Substitutions in an antibody Fv against ribonuclease P protein

The target was the ribonuclease P protein component from Candidatus Pelagibacterales: MKIETLKSSKDFKRLKSGKFHRSHSFLLQGMENFNSKKPRVGYTVTKQNGNAVIRNRIKRRLKSAAQDVFNNIEDKKWDYVMIGKKNALIISFDKLKSEIEFAINKIHKS

The starting Fv, numbered sequentially along each chain, was: VH: DVQLQESGPSLVKPSQTLSLTCSVTGDYDDDDAWSWIRKFPGNRLEYMGYVLGDGRTNYNPSLKSRISITRDTSKNQYYLDLNSVTTEDTATYYCANLDDGYWGQGTLVTVSA VL: DIVLTQSPATLSVTPGNSVSLSCRASQSVSYVLHWYQQKSHESPRLLIKYASTRASGIPSRFSGSGSGTDFTLSINSVETEDFGMYFCQQDYDDPFTFGGGTKLEIK

In silico complex, binder last:
Amino acid sequence: MKIETLKSSKDFKRLKSGKFHRSHSFLLQGMENFNSKKPRVGYTVTKQNGNAVIRNRIKRRLKSAAQDVFNNIEDKKWDYVMIGKKNALIISFDKLKSEIEFAINKIHKS
Amino acid sequence: DVQLQESGPSLVKPSQTLSLTCSVTGDYDDDDAWSWIRKFPGNRLEYMGYVLGDGRTNYNPSLKSRISITRDTSKNQYYLDLNSVTTEDTATYYCANLDDGYWGQGTLVTVSA
Amino acid sequence: DIVLTQSPATLSVTPGNSVSLSCRASQSVSYVLHWYQQKSHESPRLLIKYASTRASGIPSRFSGSGSGTDFTLSINSVETEDFGMYFCQQDYDDPFTFGGGTKLEIK
């Protein structure tokens, strides 16, 4: 599933008003988007987390871990942004997936 | 590396507001969570809450009616306000970045008449 | 709130010997459990994150294991600088909570 978060001021501002959950490996933001038939997910990493090579590795790892999780909710009408942190490279893949699953459930329930 | 340091009064009277400042230096991320934790006499640690770089907060429900955590990005500082304190709020207060495990030195605040 | 129960409350050990410290959660926290060390007059120091991952700069004699409700911090060949308090902490569910601590002291 291809996930896109619009990076415009409007999208960024809208998602900042939504739900959030912080972990050691990322910050998850999300809100309902009834204009979408499928979940949309964006990934970003700030420059404090490393050079471009490191940031791309973080993004790739998050995308891979999240793929299975978002496939299980493919009919949800939500937008999400994952802001990655260095710890996403350190923890095991299974732990990262569990962290993502928990974060999604937390923001859906809040 | 990030360094944190607490400052504020060491003595506060009951019913007053406890106000502390955390000064942050070093290479920090605007998306980091900036937390307050306290340690009571007897070594019990309690998470109080955090503020994100954009001002969003998360508070321990046990404190929600009394706590406010805010930040000033221009000064690289964030603040704890705890209203209506009692002697049970006597503790060592730490500011911390729990993502990377950096803690301030801690400041003892005594609540006493 | 998720209660973290640490045992024993105090553990006396001769330097050079190995020890294990226990943390039990009142309900599952998956792998989202962390270990801190706090020596007298110092701030807490993160040792282990996510049950088993050593934090940066932590000696290999520290290791963690467990998942769900039962977690262990192991210190192989305790050194004199290891004496102090050890806390477990969960941030699986709100509010974040800490265990009551284990004091590691010289025998």

All structures and outcomes here are computed predictions, and real binding may differ.

The first candidate changed VH Asp99 to Val in CDR-H3, where the aspartate formed salt bridges with target Arg22 and Lys85. Predicted affinity decreased, and the model could not place the Fv reliably. The starting design probably depended on that charge pairing, which valine cannot supply.

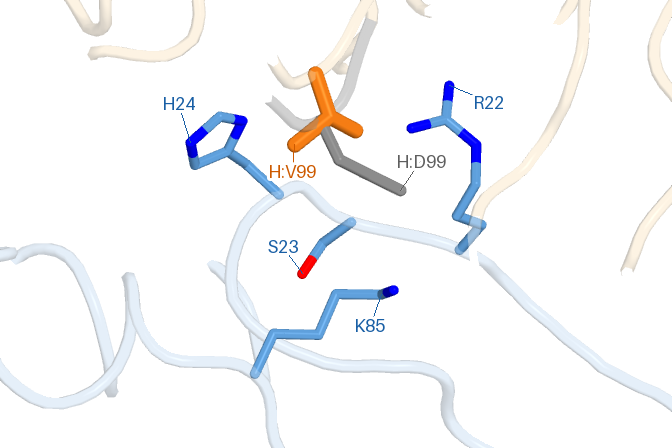
VH Asp99 to Val, with the old side chain gray, the new one orange, and target Arg22, Ser23, His24 and Lys85 blue. Dashes in these pictures mark polar contacts in a single prediction; the description keeps to bonds found in a majority of the models.

The next candidate combined VH Asp99 to His, at the same salt-bridging position, with VL Tyr31 to Phe, whose tyrosine lay against target Lys95. It underperformed the starting design in silico and had no dependable pose. Either substitution could have been responsible.

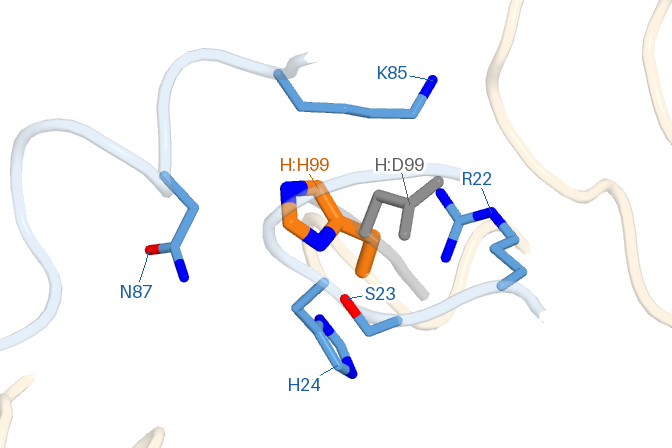
VH Asp99 to His beside target Arg22, Ser23, His24, Lys85 and Asn87.

VH Asp99 to His was then tried alone, again removing the partner of target Arg22 and Lys85. Predicted affinity was lower and the pose uncertain, so histidine was enough to cause a loss in this background.

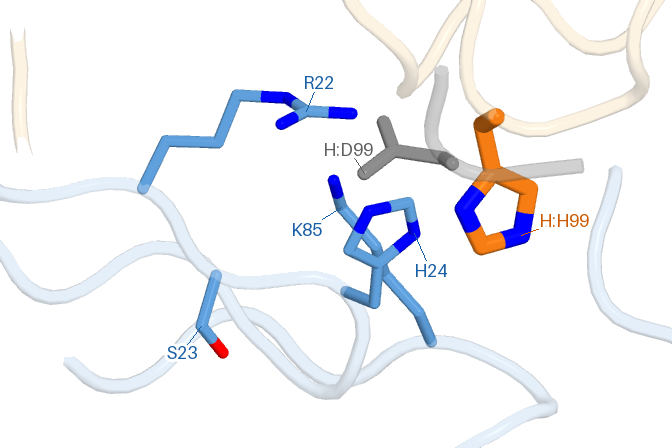
VH Asp99 to His with target Arg22, Ser23, His24 and Lys85.

VH Asp99 to Gly removed the salt-bridging side chain altogether. By the model, this candidate was less likely to bind, and its placement was unresolved. Branched, aromatic and absent side chains had now fared alike, suggesting that the lost charge mattered more than size in the starting design.

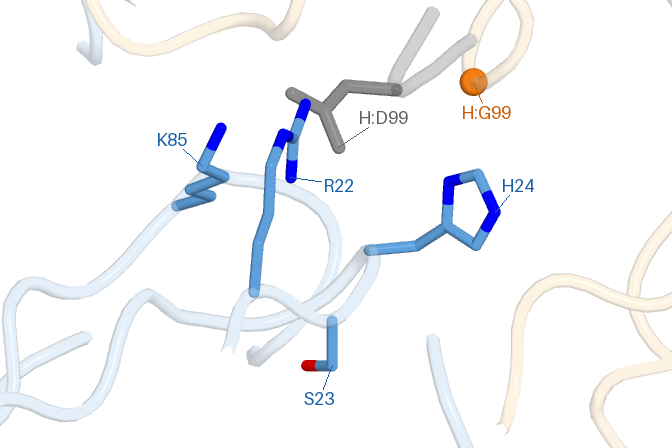
VH Asp99 to Gly near target Arg22, Ser23, His24 and Lys85.

Next came VH Tyr28 to Ser together with VL Tyr31 to Phe. The VH tyrosine only grazed target Gln48, while the VL tyrosine, in CDR-L1, rested on target Lys95. The pair outperformed the starting design in silico and became the current lead. VH Ser28 remained marginal, but VL Phe31 packed against target Ile91, Lys95, Ser98 and Glu99. Elsewhere, VL Asp91 gained a salt bridge to target Arg22, and VL Tyr50 stopped packing against target Lys95. Losing the hydroxyl may have let the ring settle along the target helix, although this candidate did not separate the two substitutions.

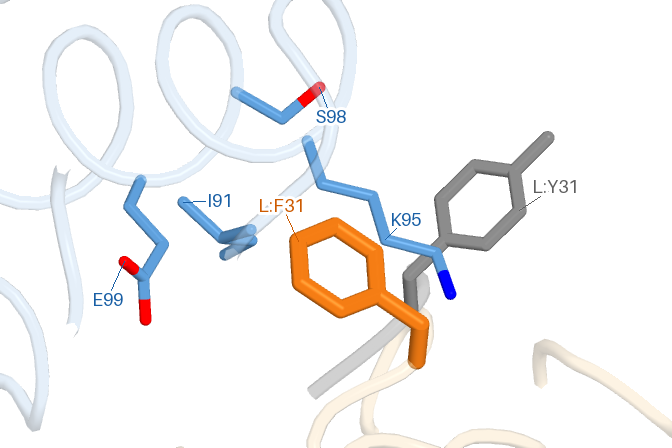
VL Tyr31 to Phe among target Ile91, Lys95, Ser98 and Glu99.

VL Lys49 to Tyr altered a framework residue that, in the current lead, just brushed target Asn87. Predicted affinity increased, and the tyrosine was carried forward. It made only glancing contact with target Asn87 and Ile90, too little to explain the gain. Removing a positive charge near such a basic target may have helped.

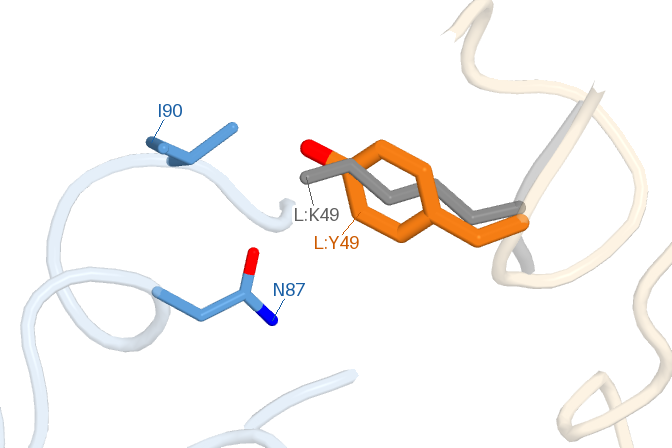
VL Lys49 to Tyr beside target Asn87 and Ile90.

In CDR-L3, VL Asp91 to Pro replaced a residue that formed a salt bridge with target Arg22 and a hydrogen bond with target His24. Predicted affinity was far lower, and no trustworthy pose emerged. Proline's side chain can make neither interaction, and its ring may also have distorted the loop.

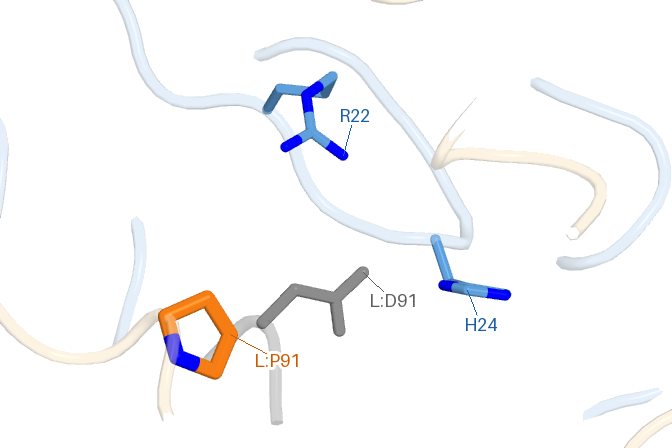
VL Asp91 to Pro with target Arg22 and His24.

Another candidate paired VH Asp99 to His with VL Tyr92 to Lys. The aspartate still bridged target Arg22 and Lys85, and the tyrosine lay on target Phe102. The model rated this combination more likely to bind, making it the current lead. VH His99 packed along target Arg22, Ser23 and His24, hydrogen bonding to the Arg22 backbone and, through its own backbone, to His24. VL Lys92 kept the contact with target Phe102 and added a main-chain hydrogen bond to target Lys106.

The surrounding contacts also changed. VH Asp29 gave up target Asn49 for a hydrogen bond to Thr46 and a salt bridge to Lys85, the VH Ser28 backbone bonded to target Gln48, and VH Ala33 and Tyr50 left target Arg22. Histidine may have been acceptable now because CDR-H1 compensated at target Lys85, but the contributions of VL Lys92 and the earlier substitutions could not be disentangled.

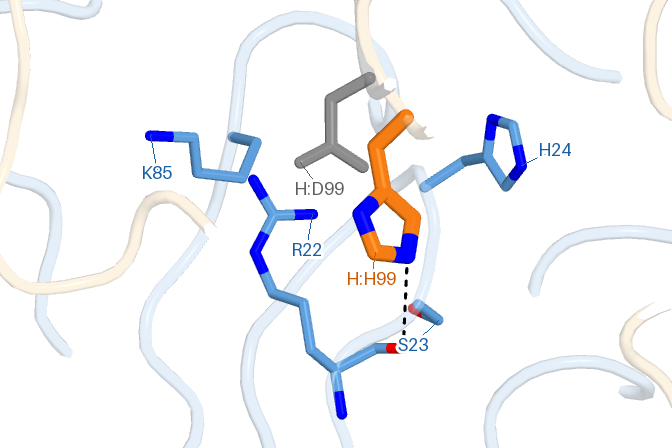
VH Asp99 to His alongside target Arg22, Ser23, His24 and Lys85.

VL Asp93 to Asn neutralized a residue that by now scarcely reached target Lys106. Predicted affinity was essentially unchanged, so the aspartate stayed. Asparagine made the same faint contact, suggesting that this charge contributed little.

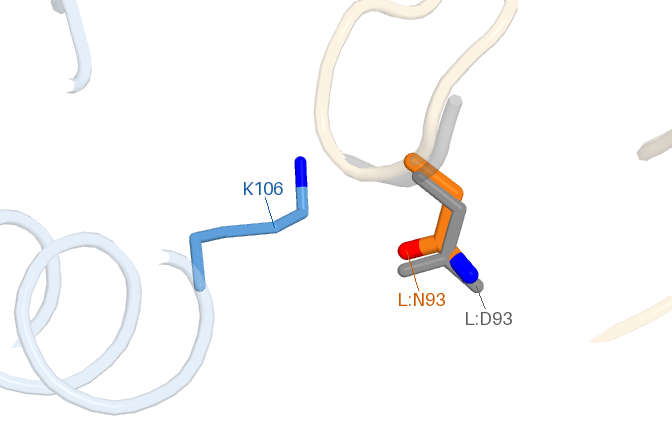
VL Asp93 to Asn near target Lys106.

VH His99 to Phe exchanged the ring lying along target Arg22, Ser23 and His24. Predicted affinity was higher, and this candidate became the current lead. Phenylalanine kept the packing and the main-chain bond to His24 but lost the bond to the Arg22 backbone. VH Asp30 gained a salt bridge to target Lys16 and VL Asp91 a hydrogen bond to target His24, while VH Asp32 parted from target Arg22 and VL Tyr49 from target His24. Packing by a larger, less polar ring apparently outweighed histidine's hydrogen bond.

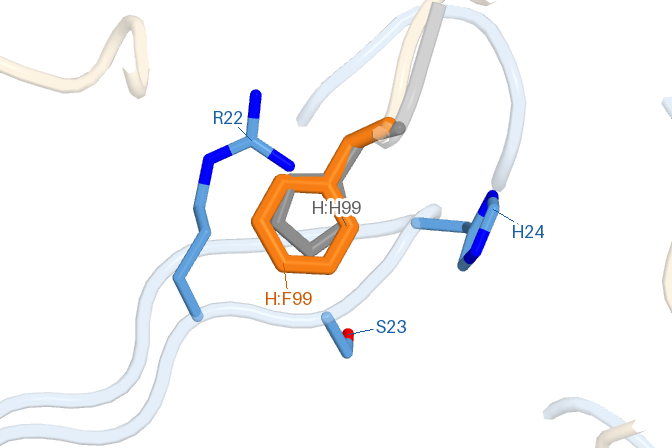
VH His99 to Phe against target Arg22, Ser23 and His24.

VH Asp32 to Leu was then combined with VL Tyr49 to Asp. The original aspartate formed a salt bridge with target Lys85, and the tyrosine now packed against and hydrogen bonded to target Asn87. This candidate underperformed the current lead by a wide margin in silico, with no reliable placement. Losing the charge pair, the aromatic contact or both could account for that.

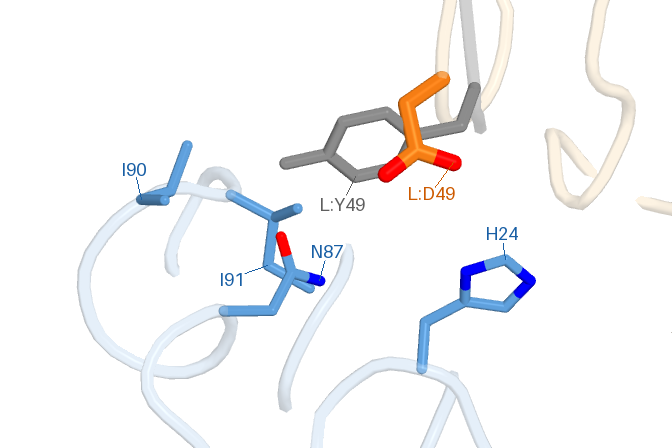
VL Tyr49 to Asp, laid onto the earlier design's pose, with target His24, Asn87, Ile90 and Ile91.

The following candidate carried VL Ser30 to Thr and VL Asp91 to Leu. The serine sat against target Phe102, and the aspartate hydrogen bonded to target His24. Predicted affinity decreased sharply. The Fv shifted, leaving VL Thr30 grazing target Lys86 and the VL Leu91 backbone bonded to target Asn51. VL Phe31 lost target Ser98 and Phe102, and VL Val32 also lost Phe102. Given the proline result, removal of the aspartate was the likelier cause, though it was not isolated.

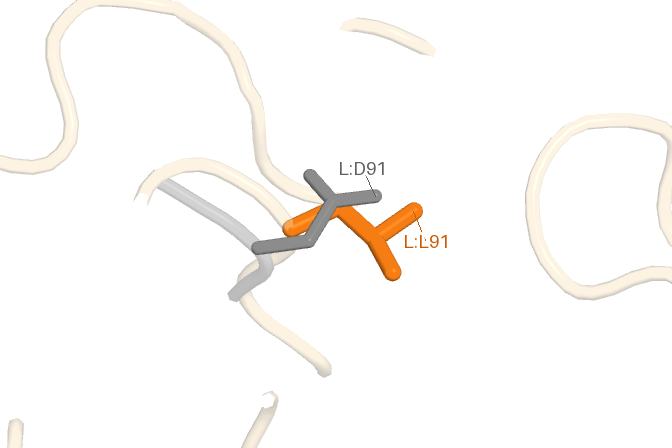
VL Asp91 to Leu, with the old binder laid onto the new pose and no target residue close enough to draw.

VH Phe99 to His with VL Asp91 to Glu changed two neighbors of target His24, the ring packed against it and the carboxylate bonded to it. Modelled affinity was lower than for the current lead. VH His99 retained the packing without the main-chain bond, and VL Glu91 only skimmed target Arg22 and His24. Among other rearrangements, VL His34 lost its hydrogen bond to target His24. Glutamate may have been too long, but the return to histidine could itself explain the loss.

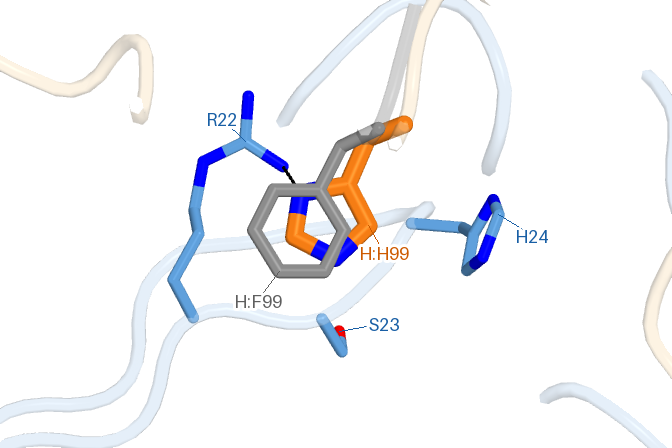
VH Phe99 to His beside target Arg22, Ser23 and His24.

VH Phe99 to Leu put an aliphatic side chain in place of the ring spanning target Arg22, Ser23 and His24. It underperformed in silico. Leucine held Arg22 and His24, including the main-chain bond, but missed Ser23, suggesting that the ring's breadth mattered beyond its hydrophobicity.

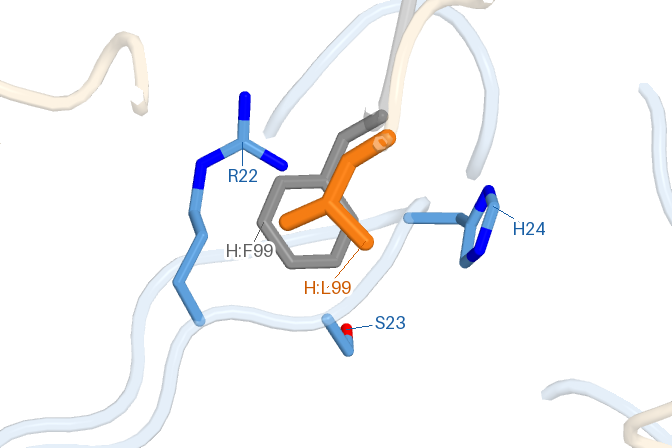
VH Phe99 to Leu with target Arg22, Ser23 and His24.

In CDR-H2, VH Leu52 to Ile altered a side chain resting on target Phe20 and Leu27. Predicted affinity stayed about level, and leucine was retained. Isoleucine covered the same strand residues while nearby contacts reshuffled, so this hydrophobic patch seemed to tolerate either branching pattern.

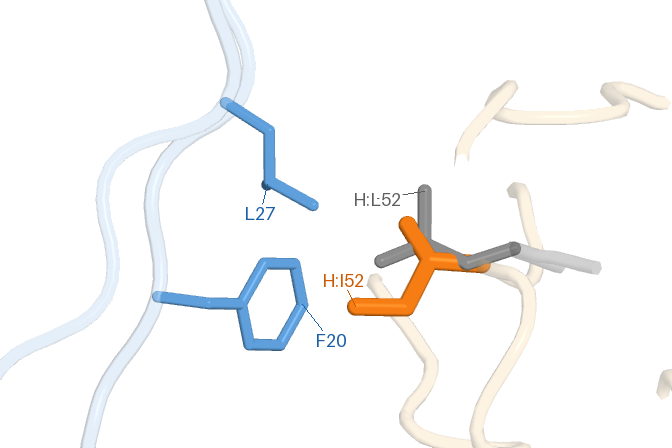
VH Leu52 to Ile against target Phe20 and Leu27.

VL Phe31 to Tyr restored the hydroxyl to a ring that now contacted target Lys95, Ser98 and Phe102. The candidate was less likely to bind, by the model. Tyrosine kept only Lys95, VL Ser30 and Val32 came away from target Phe102, and VL Lys92 lost its bond to target Lys106. This isolated reversal supported the idea that the hydroxyl hindered close packing of CDR-L1 on the helix.

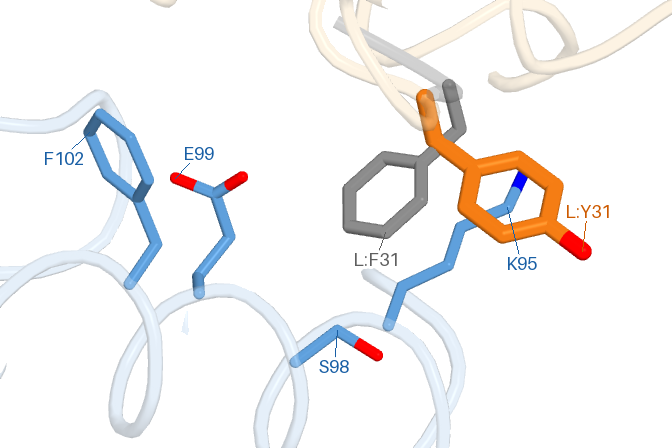
VL Phe31 to Tyr among target Lys95, Ser98, Glu99 and Phe102.

The best design overall carried VH Tyr28 to Ser and Asp99 to Phe, with VL Tyr31 to Phe, Lys49 to Tyr and Tyr92 to Lys. It far outperformed the start in silico and had a confidently predicted interface. Its sequence was: VH: DVQLQESGPSLVKPSQTLSLTCSVTGDSDDDDAWSWIRKFPGNRLEYMGYVLGDGRTNYNPSLKSRISITRDTSKNQYYLDLNSVTTEDTATYYCANLFDGYWGQGTLVTVSA VL: DIVLTQSPATLSVTPGNSVSLSCRASQSVSFVLHWYQQKSHESPRLLIYYASTRASGIPSRFSGSGSGTDFTLSINSVETEDFGMYFCQQDKDDPFTFGGGTKLEIK

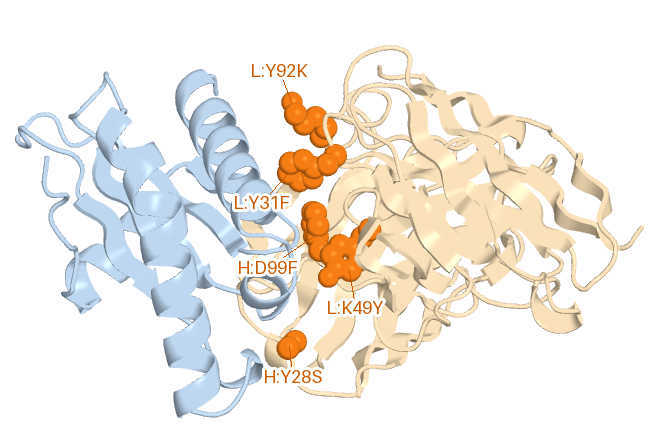
The final complex, with the target pale blue, the binder pale orange and side chains differing from the start as orange spheres.

Against this target, the predictions favored phenylalanine at VH 99, across target Arg22, Ser23 and His24, and at VL 31, on the target helix bearing Lys95, Ser98 and Phe102. Around those rings they favored an acidic CDR-H1 facing target Lys16 and Lys85, aspartate at VL 91 beside target His24, leucine or isoleucine at VH 52, and tyrosine over lysine at VL 49. VH Ser28 and VL Lys92 were never assessed alone, and VL 93 accepted either acid or amide. The predictions argued against a hydroxyl on the VL 31 ring, replacing VL Asp91, or removing VH Asp32 and VL Tyr49 together. They also made context important, since giving up VH Asp99 was favored only alongside other substitutions, in a pose where CDR-H1 acids engaged target Lys85.